# Nanobody mutants against a phage gp6-like head-tail connector protein

The surface covered on the target, a phage gp6-like head-tail connector protein, combined helices and adjoining loops. It offered an acid-rich helical stretch, several aromatic side chains and scattered positive charges.

Target sequence: MITLERAKLQCRVDHDDEDVLFLEWIAQADEEIAIDIDRKIISNESERTSETDIVDCKKLDNARLVFIEYKYSRSLEGKPQAYWDILQPIREMGV

Starting nanobody (VHH) sequence: QVQLQESGGGLVQPGGSLRLSCAASGFTFSRAEMSWVRQAPGEGREWVSDIAASGRYKYYADSVKGRFTIARDNVKNTLYLLMDSLKSDDTAVYYCARDAYDPSTGELITYWGQGTQVTVSS

Predicted complex (target, then binder):
Amino acid sequence: MITLERAKLQCRVDHDDEDVLFLEWIAQADEEIAIDIDRKIISNESERTSETDIVDCKKLDNARLVFIEYKYSRSLEGKPQAYWDILQPIREMGV
Amino acid sequence: QVQLQESGGGLVQPGGSLRLSCAASGFTFSRAEMSWVRQAPGEGREWVSDIAASGRYKYYADSVKGRFTIARDNVKNTLYLLMDSLKSDDTAVYYCARDAYDPSTGELITYWGQGTQVTVSS
């Protein structure tokens, strides 16, 4: 999980003017990462409903931070290579 | 064979409205973040709007915020841009765009449609 404060630190933001946007980007990151790895992200093992569910972890936090920085920078090239490099090893195979 | 096909452009008076459509095929549309980008004559491309794969998160450039609405229909595989209160500065070719990661090459590829012309004349 990524806090608002950590997301702002990633983007070197030291004011509160964009807090609503950062919160939306954090929420979108969770949704997009789950889509992009084709797995449901759960908080702990007791929430597991499928073998492919993944317990939230630091590696997913790294992908969240890269995603949030991409949204902040407004890149025309979409999600950066670093985002995909983090997620590729943990993606469910697209069978 | 990702295909993106924009339509709905045309000539409109200032203050008018248009709805742009982008028909998508060749990929799982419901799993892709989509964007609108525009290019005015003699200028570089300008990002207009993004929409998350689910449609829940939508973002706009400051120049269009409050006037344009992005939407998607994941059943019909169609992206939309509803443009209201059009100004001469909105005159451009509008493209829908999708980024794809190619696992075989490890590269990002941006797919663009042909574009649809929007002309706002006084």

All structures and effects on binding were computed, so they are plausible estimates rather than measurements. Numbering runs sequentially along each chain and follows no antibody scheme. Each mutant was made from the running best and compared with it, beginning with the starting nanobody, which had no reliable placement on the target.

## Positions across the three CDRs

E33→D shortened an acidic side chain in the binder's CDR1 whose partners were undefined. The variant was predicted to lose affinity. It had no dependable pose either, so contacts could not explain the loss.

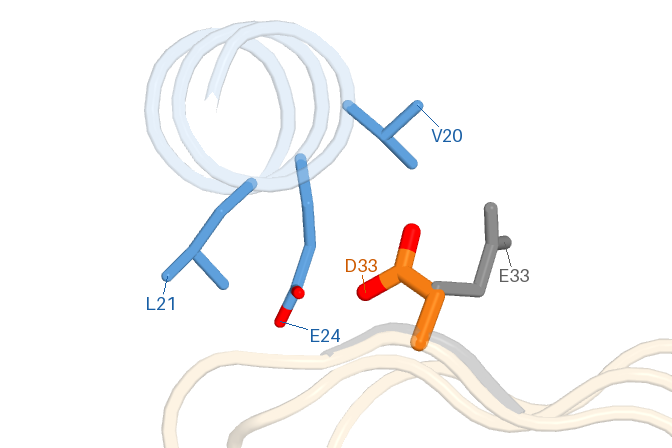
E33→D near target V20, L21 and E24, with the old binder laid onto the new pose, the old side chain gray, the new one orange and target residues blue. Only one of the repeated predictions is pictured each time, with dashes for its possible hydrogen bonds; some don't hold up in repeat predictions, and the text doesn't count them.

E33→I exchanged the same glutamate for a branched hydrophobic residue. Modelled with the target, it appeared to be a weaker binder. Its placement stayed uncertain, and removing the charge seemed to be no remedy.

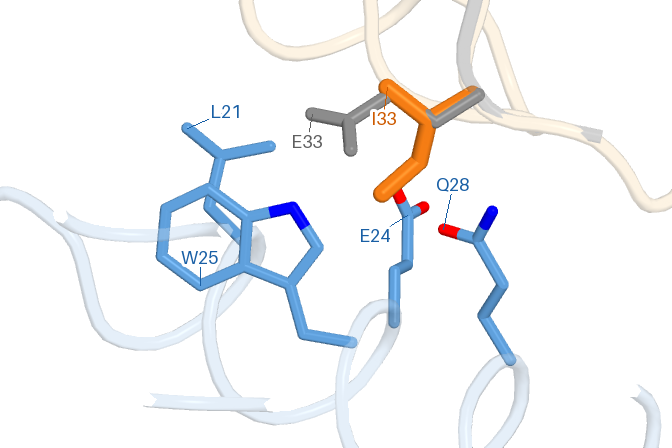
E33→I with target L21, E24, W25 and Q28, the old binder overlaid on the new pose.

E33→L put in a hydrophobic residue that branches farther from the backbone. The computed effect on binding was unfavorable. No clear interface emerged, but isoleucine's particular shape now looked unlikely to be the whole problem.

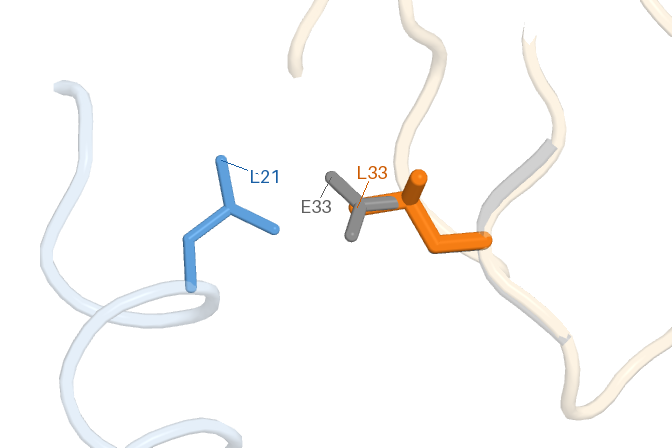
E33→L beside target L21, the old binder superposed on the new pose.

Y57→S replaced a CDR2 aromatic residue, which had no assignable contacts, with a small polar one. The prediction: a worse binder. The docking remained unresolved, leaving the cause open.

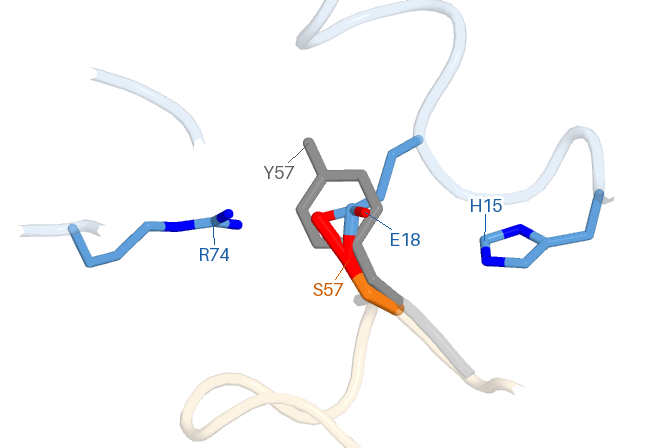
Y57→S with target H15, E18 and R74, the old binder laid onto the new pose.

A52→V + L108→H added bulk in CDR2 and a polar ring in CDR3, at positions without established partners. This was probably a worse binder, by the prediction. It found no settled orientation, and the effects of the two mutations could not be separated.

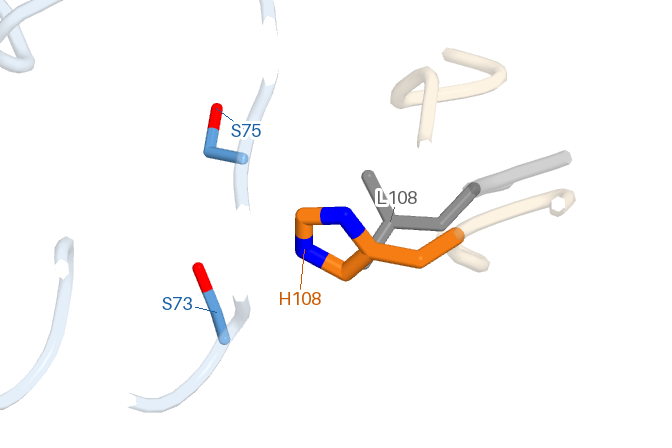
L108→H near target S73 and S75, the old binder overlaid on the new pose.

E33→Q kept the shape of the unplaced CDR1 glutamate while removing its charge. The variant lost predicted affinity and remained unplaced. Together with the other substitutions here, this suggested that both charge and reach mattered.

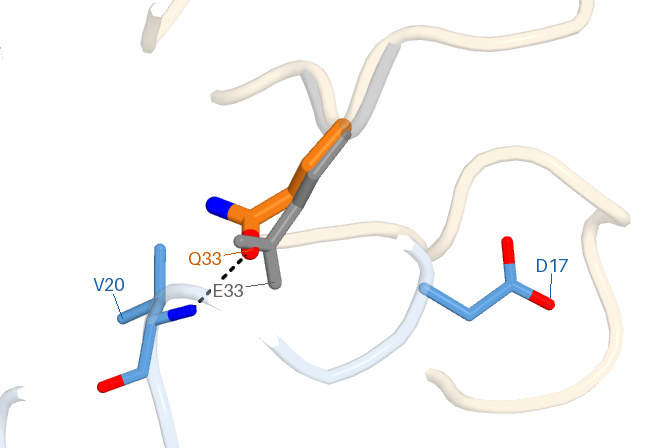
E33→Q near target D17 and V20, the old binder superposed on the new pose.

Y57→L made the CDR2 tyrosine, still without known partners, aliphatic. In the modelled complex it seemed a weaker binder. There were no trustworthy contacts to inspect, though hydrophobicity alone apparently could not replace the ring.

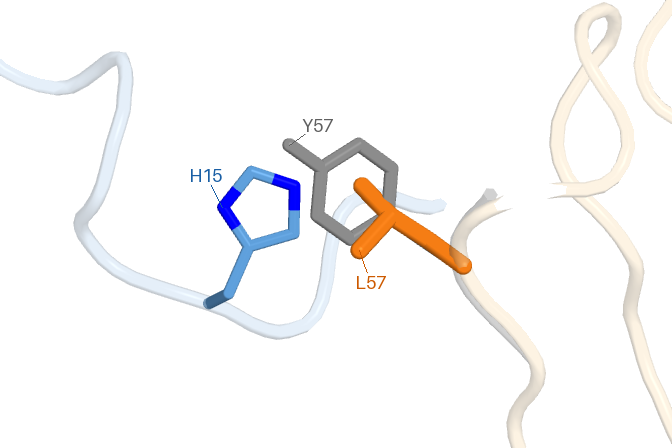
Y57→L beside target H15, the old binder laid onto the new pose.

S54→E + Y59→D put acids at two CDR2 positions whose contacts were undetermined. The expected effect on binding was unfavorable. The pose stayed ambiguous, so repulsion from the acid-rich target was only a possibility, and neither mutation could be singled out.

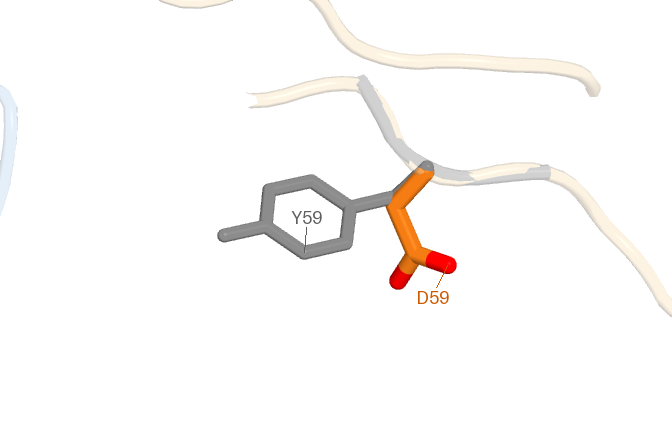
Y59→D, the old binder overlaid on the new pose, with no target residue near enough to draw.

A53→L enlarged a small CDR2 residue with no defined target neighbors. The computed result: a worse binder. Without a credible complex, the loss went unexplained.

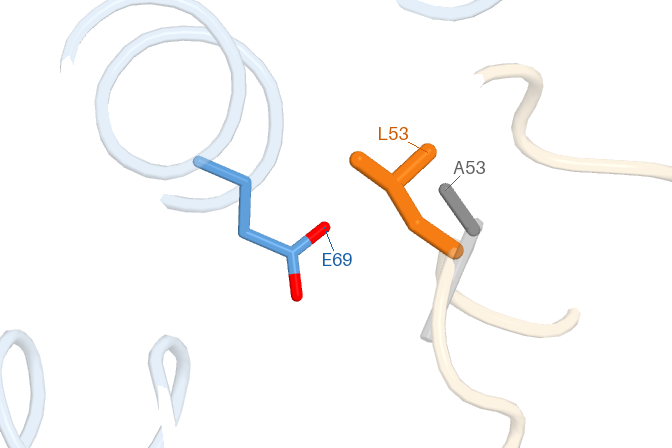
A53→L beside target E69, the old binder superposed on the new pose.

L108→S swapped the CDR3 leucine, also without assignable contacts, for a small side chain bearing a hydroxyl. It was predicted to be a far better binder and became the running best. The nanobody now took a definite pose, in which S108 only grazed target K79, Q81 and W84. Such light contact hardly explained the gain; perhaps serine fitted where a bulkier residue obstructed docking.

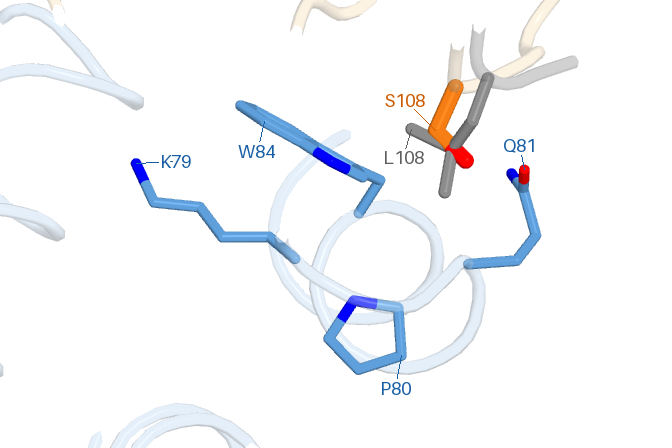
L108→S with target K79, P80, Q81 and W84.

## CDR1, CDR2 and the surroundings of the acidic helix

Y59→F removed the hydroxyl from a binder tyrosine that lay against target L21, W25 and K71 and hydrogen-bonded to Q28. The variant was predicted to lose a great deal of affinity. The defined pose disappeared although the ring remained, suggesting that the bond to Q28 helped fix CDR2 in place.

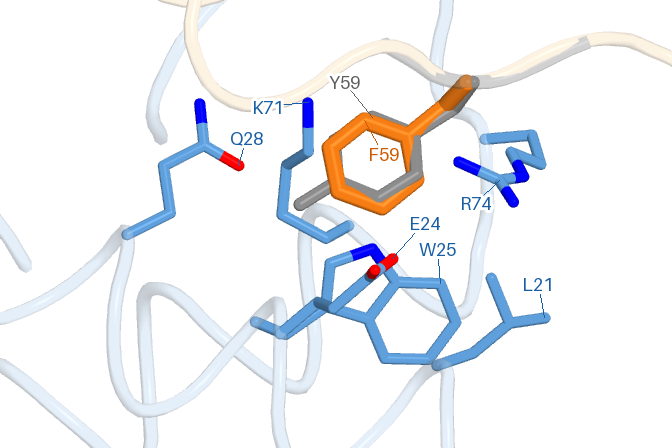
Y59→F among target L21, E24, W25, Q28, K71 and R74.

R31→Y replaced a CDR1 arginine that formed a salt bridge with target D38, rested on I35 and hydrogen-bonded to the I35 backbone. Modelled in complex, it looked like a weaker binder. Tyrosine kept only the packing on I35, so the missing polar interactions were the likely cost.

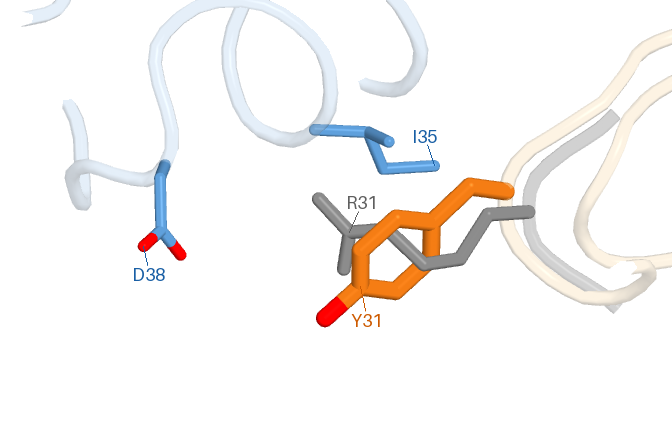
R31→Y with target I35 and D38.

Y57→F took the hydroxyl off a binder ring that sat on target E24, A27 and Q28. The predicted effect on binding was favorable, and the mutation joined S108 in the running best. Phenylalanine touched the same residues, so the contacts did not explain the gain. Unlike that of Y59, this hydroxyl had made no hydrogen bond to the target, and it may have been costly to shield from water.

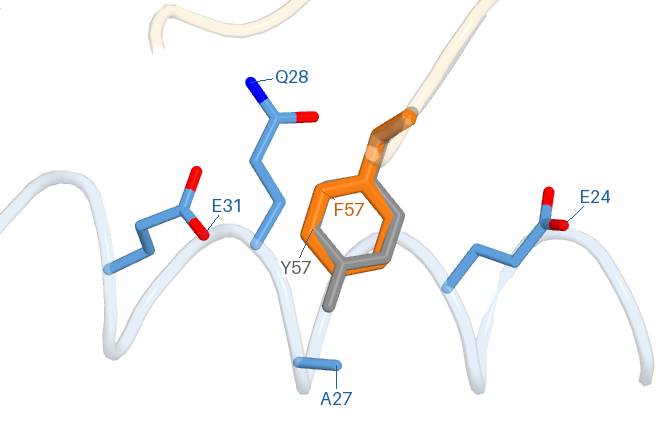
Y57→F against target E24, A27, Q28 and E31.

E33→G + D99→S removed two binder acids. E33 had hydrogen-bonded to target Q28 and formed a salt bridge with K71, despite lying near the like-charged E32, while D99 in CDR3 had rested against target G78. The prediction: a far worse binder. No reliable pose survived. Losing the E33 interactions would fit the earlier results at that position, but glycine's flexibility or the change at 99 could also have contributed.

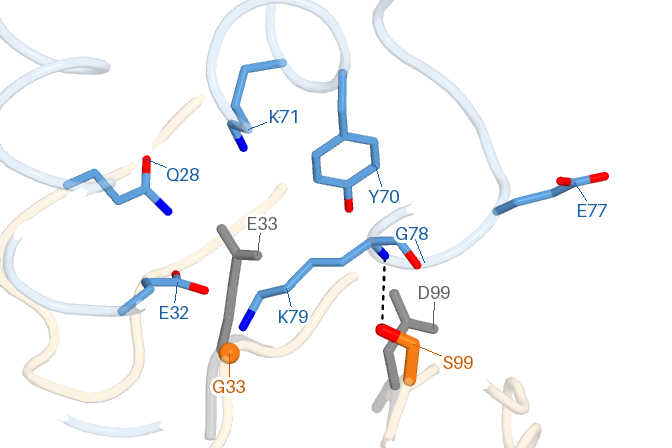
E33→G + D99→S with target Q28, E32, Y70, K71, E77, G78 and K79.

F57→I substituted a branched aliphatic side chain for the binder ring covering target E24, A27 and Q28. It was computed to be a much worse binder. Its placement became uncertain. As with serine and leucine earlier, the likely shortcoming was the lack of a flat aromatic face to lay along the helix.

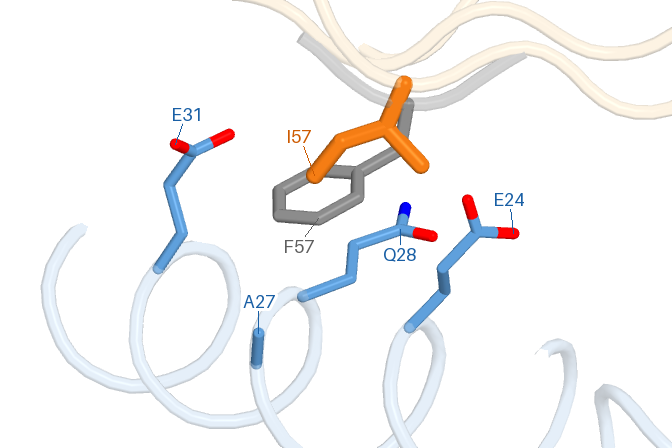
F57→I with target E24, A27, Q28 and E31, the variant laid onto the earlier design's pose.

## CDR3 and the target loop around G78

E107→K + T110→V reversed one binder charge and exchanged a hydroxyl for a methyl group. E107 had made no consistent target contact, and T110 had only brushed target G78. The variant gained substantially in predicted affinity, and both mutations entered the running best.

K107 now leaned on target Q81, and V110 on target E77. Binder S108 gained packing against G78 and a hydrogen bond to the K79 backbone, while binder Y59 reached target E24. CDR3 seemed to have seated more closely. Lysine may have suited the target's overall negative charge and valine may have improved packing, but neither was tested alone.

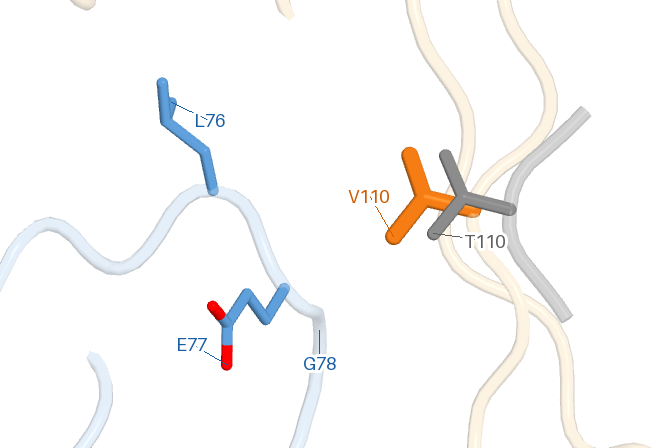
T110→V with target L76, E77 and G78.

## CDR2 beside target W25 and Q28

Y59→W enlarged the binder ring that contacted target L21, E24, W25 and K71 and hydrogen-bonded to Q28. Modelled with the target, it appeared to be a far weaker binder. Tryptophan packed against E24, W25, Q28 and K71, but lost L21 and hydrogen-bonded to E24 instead of Q28. Binder A52 also left target Q28, and binder E33 no longer lay close to target E32. The larger ring probably shifted its neighbors and, like phenylalanine, could not reproduce tyrosine's bond.

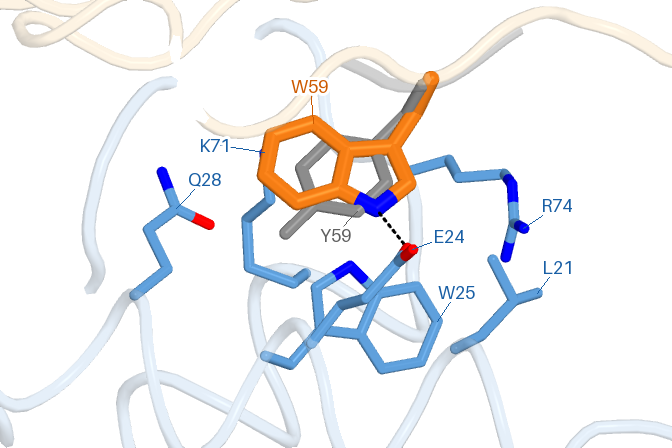
Y59→W among target L21, E24, W25, Q28, K71 and R74.

## The whole interface

The overall best design carried Y57→F + E107→K + L108→S + T110→V. It had a confidently modelled interface and was predicted to bind far better than the start.

Final sequence: QVQLQESGGGLVQPGGSLRLSCAASGFTFSRAEMSWVRQAPGEGREWVSDIAASGRFKYYADSVKGRFTIARDNVKNTLYLLMDSLKSDDTAVYYCARDAYDPSTGKSIVYWGQGTQVTVSS

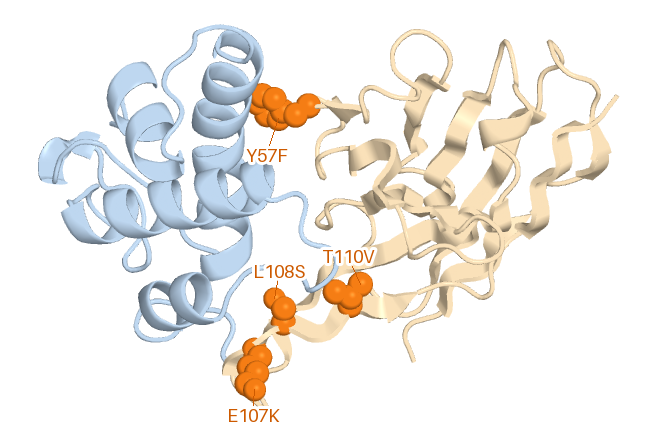
The final complex, with the target pale blue, the binder pale orange and side chains that differ from the start as orange spheres.

Along the acidic helix, the predictions favored two different aromatics on the binder: phenylalanine at 57, lying over target E24, A27, Q28 and E31, and tyrosine at 59, hydrogen-bonding to Q28. They also favored matched charges, with binder R31 reaching target D38 and binder E33 reaching target K71 and Q28. In the final model, binder D50 also paired with target K71, and binder S54 and R56 engaged target E31, though no mutant isolated those contributions.

At the target loop, the predictions favored a small serine at binder position 108, which in the final model hydrogen-bonded to target W84 and the K79 backbone, along with the lysine and valine pair at 107 and 110. Binder D99 also bonded to that backbone, and Y101 lay against target W84 and R91. Framework residues V37 and W47 covered target L76 and R74, respectively.

The predictions disfavored nonaromatic residues at binder position 57, phenylalanine or tryptophan at 59, tyrosine at 31, leucine at 53 or 108, and shortening or neutralizing E33. Overall, they favored a binder that laid flat rings on the helix, preserved its polar links to Q28, D38 and K71, and kept position 108 small against the loop.